Mutating a nanobody against an archaeal ArnR1-like protein

The target was an ArnR1-like winged helix-turn-helix domain-containing protein from Archaea.

Target sequence: MSGRRTPYEIYWEILVFCKTPRSFTGIINRCDLNSKTGQEYLEFLVTRGYLLKVLAGEKTTYAATERAPEYIALFSRLYQNLFETVPGFRL

Starting nanobody, numbered sequentially along the chain: EVQLVESGGGLVRAGGSLRLSCAASLRSGDFEYYSYGWFRQDPGKEREFVAAIIIAVDLTSYPDSVKGRFTISKDNARNAVYLQMNNLKPEDTAVYYCAVSRRLILFSGRFDYWGQGTQVTVSS

Structure prediction before any mutation:
């Protein structure tokens, strides 16, 4: 499992980053995604109501909806419960 | 990339306190989307985890050796993280390093960028 994120970790990173409106390019760069994979994740999150596609002038951005905090909290709690500490802090 | 500068180290008597600072050189608005940690190292030993914060979800973690004495905190306006170190003991003597990760989940303790370190010396 080393070096590969699950889809749920990627959703979590996207939703956290999109607490403020972000461009497609900004999202794939921050979350280390290629364009194809990034589009698939964003389309899924929009379809499920976690992201909103927003037109700002001629630019398209993505912003987390009011549903995103629920996902963020549930994932964070699950992660803490599965690991005694935040796993990335064990050396 | 990201540059980290630690400050606030020094000489202090056992039982005393110090506050370390880590200033991050980041693009505007990115600070809260990273995870930060403090580590310490004695010469000839492996780096020891001291504290971490996942800023976006306000989660902190500490090993038992410092829990209750050390507190990590953040300042989004200054792009900085802090380590408040109370009730210091001689065994806390080390070089303290700030580190940052692009991941919000810090799997395998992997941190992408490291500061140069600040010396903390605790005398009896």
């Amino acid at each position: 499992m080393s070096g590969r994120r699950t889809p749920y970790e990627i959703y979590w990173e996207i939703l956290v980053f999109c607490k403020t409106p972000r461009s497609f390019t900004g999202i794939i760069n921050r979350c280390d995604l290629n364009s194809k994979t990034g589009q698939e994740y964003l389309e899924f999150l929009v379809t499920r109501g976690y992201l909103l596609k927003v037109l700002a002038g001629e630019k398209t951005t993505y912003a987390a909806t009011e549903r995103a905090p629920e996902y963020i909290a549930l994932f964070s709690r699950l992660y803490q419960n599965l690991f005694e500490t935040v796993p990335g802090f064990r050396l | 990339e990201v540059q980290l500068v630690e400050s606030g180290g020094g000489l202090v008597r056992a039982g005393g306190s110090l506050r370390l600072s880590c200033a991050a050189s980041l693009r505007s608005g990115d600070f809260e989307y990273y995870s930060y940690g403090w580590f310490r190292q004695d010469p000839g030993k492996e780096r020891e985890f001291v504290a971490a914060i996942i800023i976006a979800v306000d989660l902190t973690s500490y090993p038992d050796s410092v829990k209750g004495r050390f507190t990590i905190s953040k300042d989004n306006a200054r792009n900085a993280v802090y380590l408040q170190m109370n009730n210091l003991k001689p065994e806390d003597t080390a070089v303290y390093y700030c580190a940052v990760s692009r991941r919000l989940i810090l799997f395998s303790g992997r941190f992408d960028y490291w500061g140069q370190g600040t010396q903390v010396t605790v005398s009896s």

All structures and mutational effects were computed, not measured by experiment.

Relative to the parent, the best design so far, Ile54Phe and Val57Tyr in CDR2 made the nanobody a poorer predicted binder. Val57 had packed on target Trp12, which Ile54 grazed. The mutant could not be placed reliably, so crowding by the larger rings was only a possible explanation.

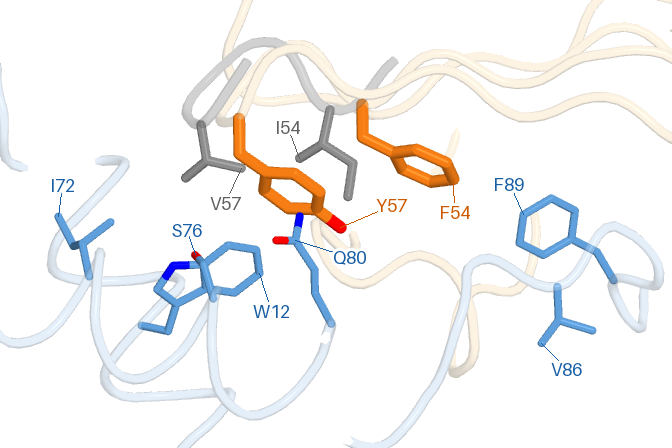
Val57Tyr and Ile54Phe near target Trp12, Ile72 and Ser76, with old side chains gray, new ones orange and target residues blue. The close-ups each come from a single predicted structure, whose polar contacts are dashed; the discussion ignores those that don't recur across predictions.

The CDR3 mutant Arg102Leu/Arg110Leu lost much of its predicted affinity, and its pose was uncertain. Arg110 had lacked a steady partner, but Arg102 had formed a salt bridge with target Asp32 and hydrogen bonds to the backbone of target Asn29 and Arg30. Leucine's hydrocarbon side chain can make neither.

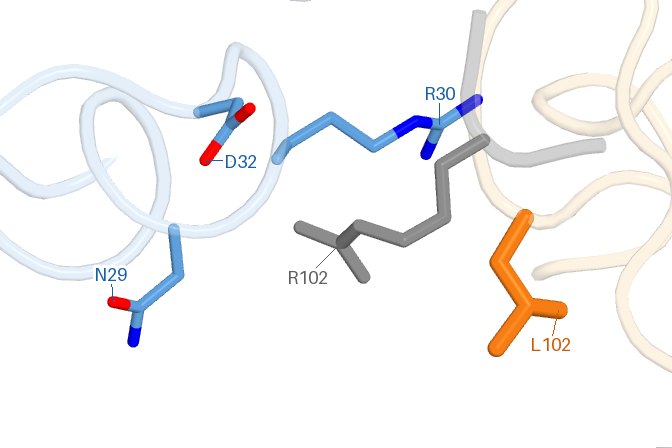
Arg102Leu beside target Asn29, Arg30 and Asp32.

In silico, the Leu59Tyr/Arg103Met mutant's affinity declined steeply relative to the parent, with no dependable pose. Leu59 in CDR2 had rested on target Gln80, while Arg103 in CDR3 had paired with target Glu13 and Asp32. Added bulk or the loss of a counter-charge for those acids could have been responsible.

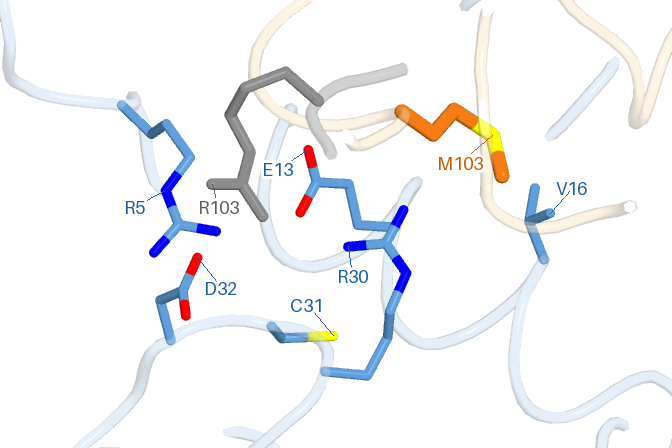
Arg103Met, laid onto the parent's pose, near target Arg5, Glu13 and Asp32.

The CDR3 mutant Arg102Lys/Leu106Pro/Ser108Gly and the parent were predicted to bind about the same. Lys102 kept the charge but only grazed target Arg30, suggesting that arginine's particular bonds were dispensable. Positions 106 and 108 brushed the target's C-terminal loop both before and after.

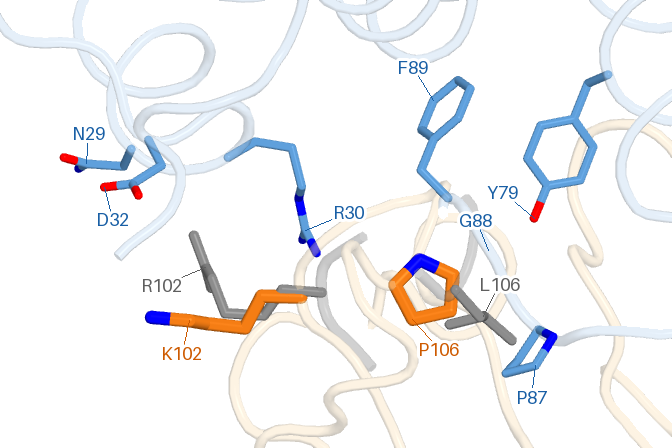
Arg102Lys and Leu106Pro with target Arg30, Asp32, Pro87 and Gly88.

Of the parent and the CDR3 mutant Phe107Arg/Ser108Asn, neither was the better predicted binder. Replacing two lightly engaged residues, Arg107 formed a salt bridge with target Glu9 and a hydrogen bond to the backbone of target Arg4, while Asn108 bonded to target Ser2. Arg102 lost its bridge to target Asp32, perhaps offsetting these gains.

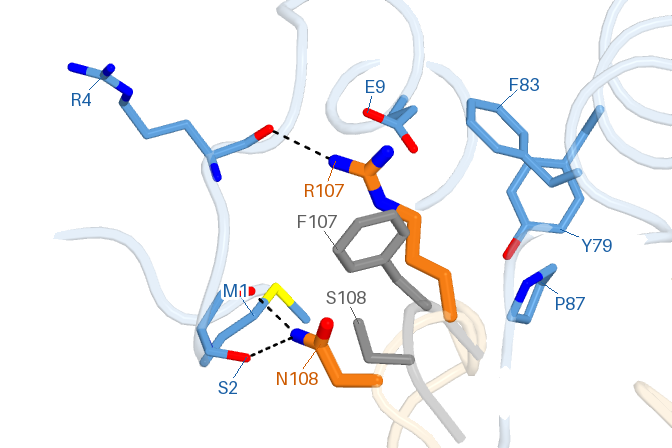
Phe107Arg and Ser108Asn near target Ser2, Arg4 and Glu9.

Once Tyr33Gln and Ala52Arg were made, the modelled interaction was preserved at about the parent's level. In CDR1, Gln33 retained tyrosine's packing on target Phe17 and hydrogen-bonded to the backbone of target Val16. In CDR2, Arg52 newly reached target Phe89. Against this, Arg102 and Arg103 both lost their bridges to target Asp32.

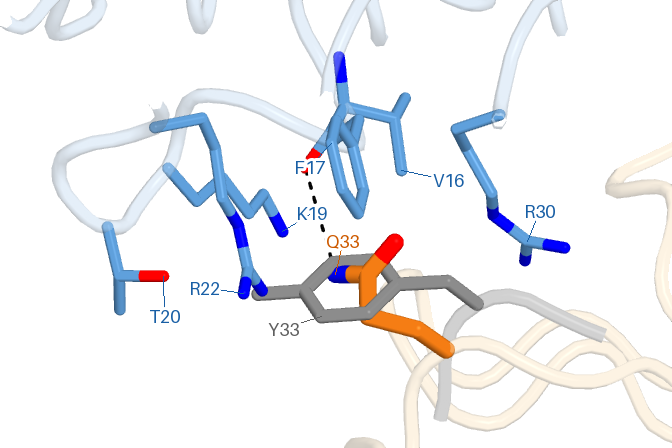
Tyr33Gln beside target Val16, Phe17 and Arg30.

Tyr33Ile and Ser61Trp made the nanobody a better predicted binder, and this mutant became the parent. In CDR2, Ser61 had only skimmed target Thr85 and Val86. Trp61 spread across target Tyr79, Gln80 and Glu84 through Pro87, and hydrogen-bonded to the backbone of target Phe83. Ile33 kept the contact with target Phe17. Tryptophan's broad ring, which also offers a hydrogen-bond donor, was the likelier contributor, though it was not tested alone.

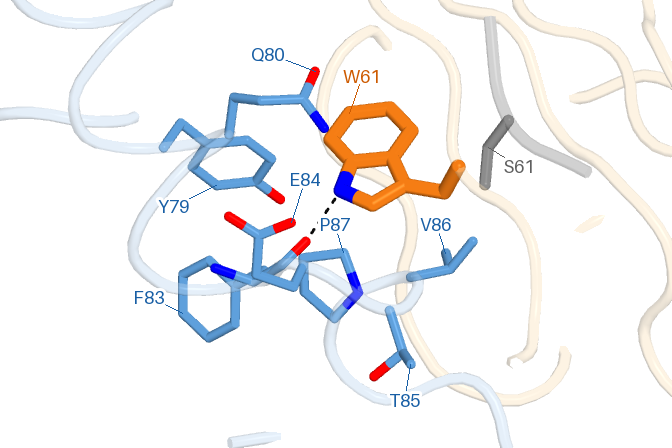
Ser61Trp against target Tyr79, Gln80 and Phe83 through Pro87.

The Leu59Thr/Leu106Val mutant lost predicted affinity. In this parent, Leu59 packed on target Trp12, Ser76 and Gln80, but the shorter, more polar threonine kept only Gln80. Val106 gave up leucine's contact with target Phe89. Reduced nonpolar packing at the two sites plausibly explained the decline.

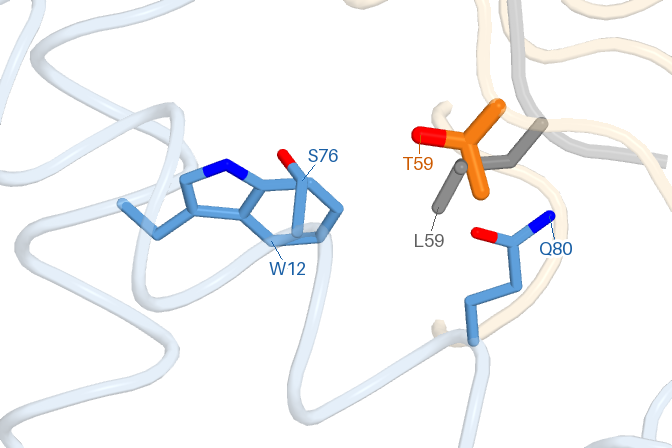
Leu59Thr beside target Trp12, Ser76 and Gln80.

In silico, the affinity of the CDR3 mutant Leu106Phe/Phe107Val/Arg110Ile was on par with the parent's. Phe106 touched target Phe89 more lightly than leucine had, position 107 traded target Met1 for Arg5, and position 110 still had no steady partner. These hydrophobic replacements seemed to rearrange contacts without adding much.

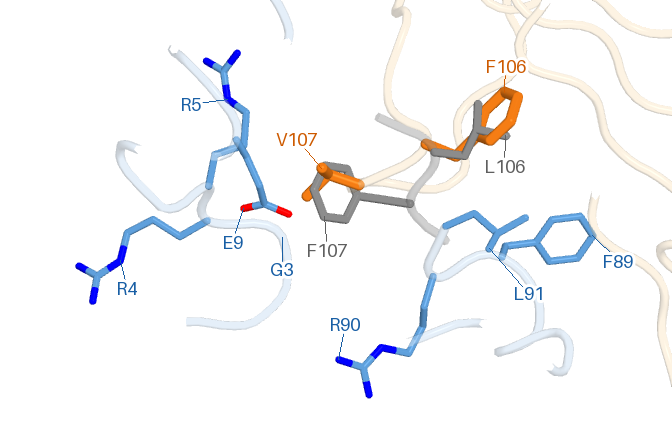
Phe107Val and Leu106Phe near target Arg5, Glu9 and Phe89.

The Trp61Tyr/Leu104Tyr mutant and the parent were expected to bind about equally. The pose shifted, and Tyr61 kept only target Pro87 from tryptophan's wide patch. In CDR3, Tyr104 stayed on target Trp12 and Val16 while exchanging Glu13 for Arg30. New packing by the nanobody's Val57 and Leu106 may have compensated.

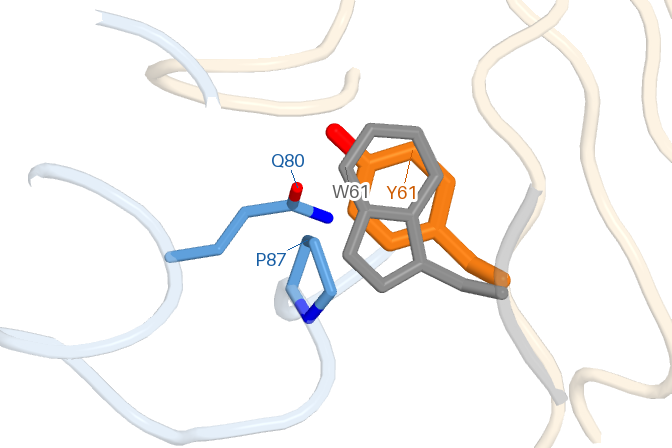
Trp61Tyr near target Gln80 and Pro87, with the parent laid onto the new pose.

Between the parent and the Tyr34Ser/Phe107Arg mutant, the better predicted binder was the mutant, which was carried forward. Phe107 had rested on target Met1. Arg107 instead paired its charge with target Glu9, bonded to target Arg4 and Tyr79, and packed on target Tyr79 and Phe83. In CDR1, Ser34 hydrogen-bonded to target Arg30, where tyrosine had no steady contact, and nearby Glu32 gained salt bridges to target Arg22 and Arg30. Phe107Arg had earlier been part of a neutral pair, so any benefit from it probably depended on context.

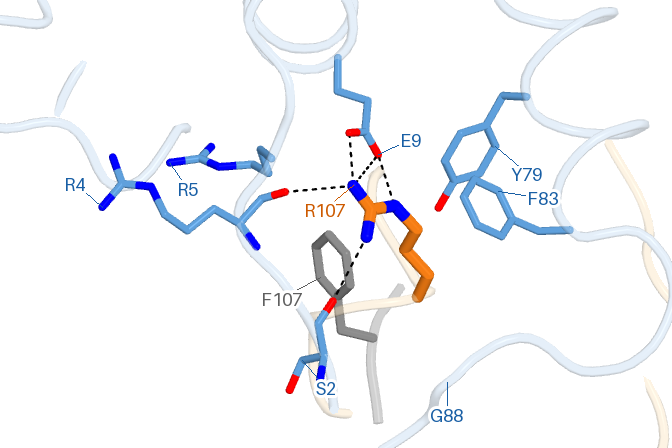
Phe107Arg among target Arg4, Glu9, Tyr79 and Phe83.

Once Val57Ser and Ile105Pro were made, the modelled interaction was severely undermined, and no trustworthy pose emerged. Val57 had made only glancing contacts, whereas Ile105 in CDR3 had packed on target Arg5, Glu9, Trp12 and Glu13. Proline, with its shorter reach and restricted backbone, was the likelier cause.

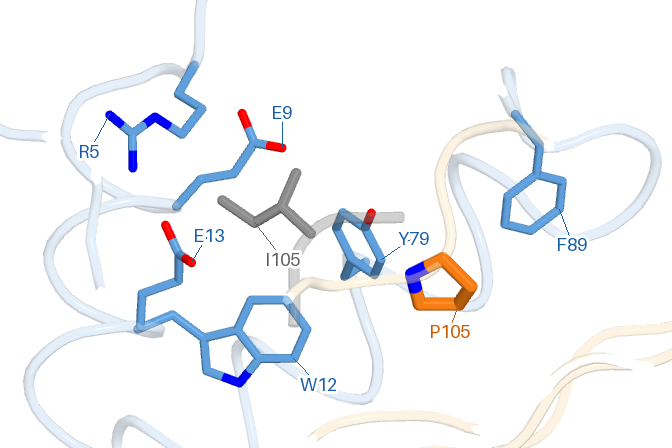
Ile105Pro, laid onto the parent's pose, near target Arg5, Glu9, Trp12 and Glu13.

Ile33Tyr, Leu59Val and Arg103Tyr together made the nanobody a better predicted binder, and this mutant became the parent. Ile33 had drifted out of steady contact, while the restored tyrosine packed on target Val16 and Phe17, bonded to target Arg22 through its side chain, and to target Arg30 through its backbone. Val59 kept only target Gln80. Tyr103 gave up arginine's bridge to target Glu13, but also removed a positive charge from beside target Arg5. Either that relief or the renewed CDR1 packing may have helped.

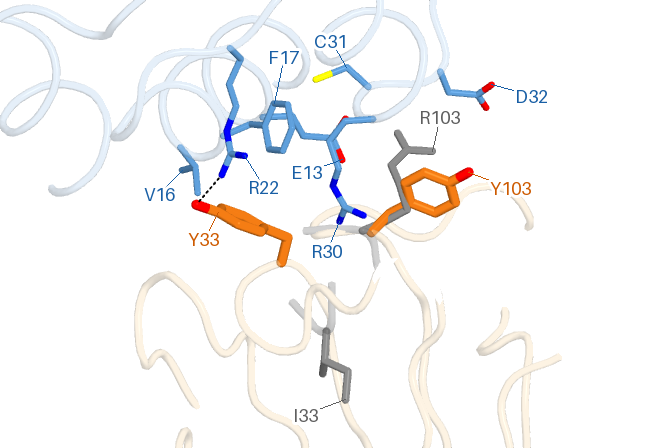
Arg103Tyr and Ile33Tyr with target Glu13, Val16, Phe17, Arg22 and Arg30.

The Ile54Phe/Trp61Gln/Ile105Gln mutant suffered a large loss of predicted affinity. In a shifted pose, Phe54 packed on target Val86 and Phe89, but Gln61 touched only target Thr85 and Phe89. Gln105 hydrogen-bonded to target Glu13 while losing isoleucine's packing on target Arg5, Glu9 and Trp12. The polar replacements apparently could not stand in for two well-packed hydrophobic side chains.

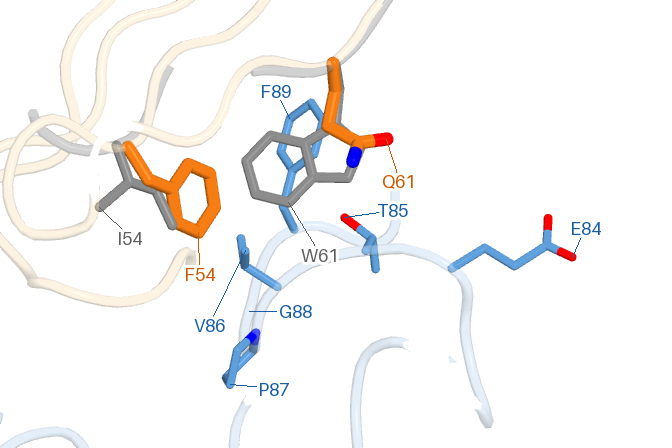
Trp61Gln and Ile54Phe along target Glu84 through Phe89, with the parent laid onto the new pose.

In silico, the Tyr33Asp/Val59Trp mutant's affinity fell far below the parent's, and its placement was unreliable. Aspartate put a charge where tyrosine had covered the nonpolar target residues Val16 and Phe17. Tryptophan may also have been too large beside target Gln80, echoing the earlier Leu59Tyr mutant.

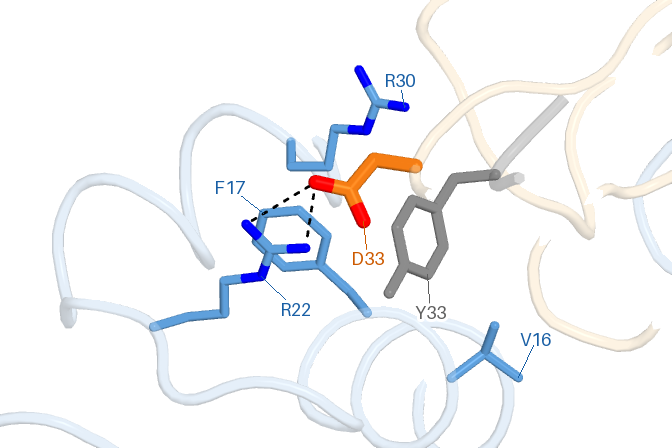
Tyr33Asp near target Val16, Phe17, Arg22 and Arg30.

Compared with the parent, the Ser35Thr/Tyr103Leu mutant was predicted to bind more weakly. Thr35 in CDR1 gained packing on target Val86, and Leu103, like tyrosine, only grazed target Arg30. The nanobody's Tyr33 lost its hydrogen bond to target Arg22, but the contacts offered no clear explanation.

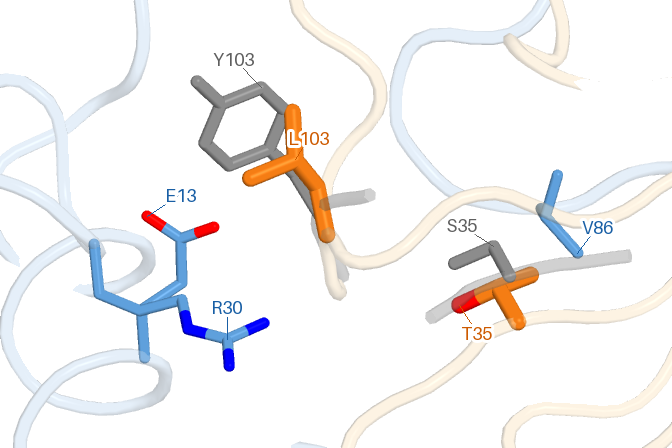
Tyr103Leu and Ser35Thr with target Glu13, Arg30 and Val86.

Of the parent and the Asp30Gln/Trp61Ile/Leu106Phe mutant, the parent was by far the better predicted binder. Gln30 in CDR1 merely brushed target Arg30. Ile61 and Phe106 both packed only on target Phe83, abandoning tryptophan's wide patch and leucine's contacts with target Val86 and Phe89. Since an earlier mutant had tolerated Leu106Phe, losing the aromatic ring at 61 probably mattered most.

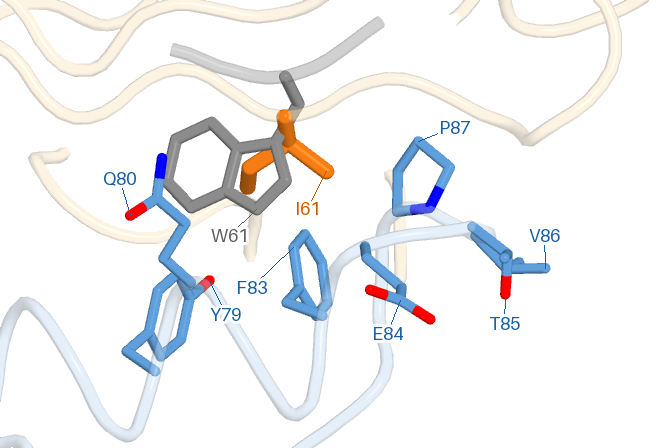
Trp61Ile beside target Tyr79, Gln80 and Phe83 through Pro87.

The best design overall carried Tyr34Ser, Leu59Val, Ser61Trp, Arg103Tyr and Phe107Arg, with Tyr33 restored. It had a confidently modelled interface and was predicted to bind far better than the starting nanobody.

Final sequence: EVQLVESGGGLVRAGGSLRLSCAASLRSGDFEYSSYGWFRQDPGKEREFVAAIIIAVDVTWYPDSVKGRFTISKDNARNAVYLQMNNLKPEDTAVYYCAVSRYLILRSGRFDYWGQGTQVTVSS

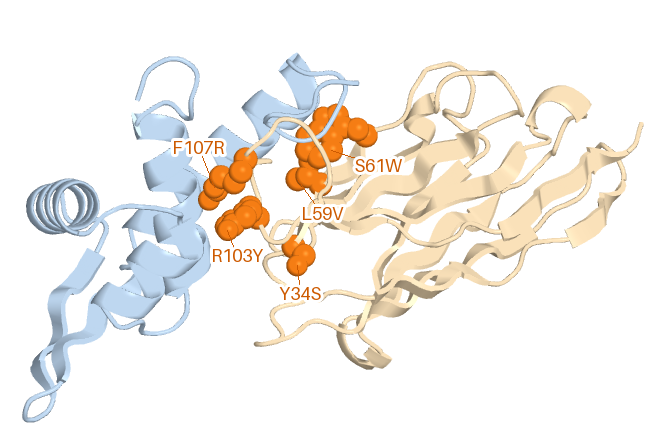
The final complex, with the target pale blue, the nanobody pale orange and side chains that differ from the start as orange spheres.

For this target, the predictions favored a large aromatic residue at nanobody position 61, with tryptophan covering target Tyr79, Gln80 and Glu84 through Pro87, and tyrosine tolerated in one shifted pose. They favored hydrophobic Leu104 and Ile105 against the target helix bearing Glu9, Trp12, Glu13 and Val16, and Tyr33 over target Val16 and Phe17. The nanobody's Phe39, Leu106 and Phe111 supplied nonpolar packing on target Phe89. A positive CDR3 residue near the target's acids also appeared useful: in the final model, Arg107 paired with target Glu13 and Asp32, as Arg103 originally had.

The predictions argued against bulky rings at nanobody positions 54, 57 and 59, glutamine or isoleucine at 61, proline or glutamine at 105, aspartate at 33, and leucine at 102 or 103. Each was tested only alongside other mutations, so these cautions remained inferences.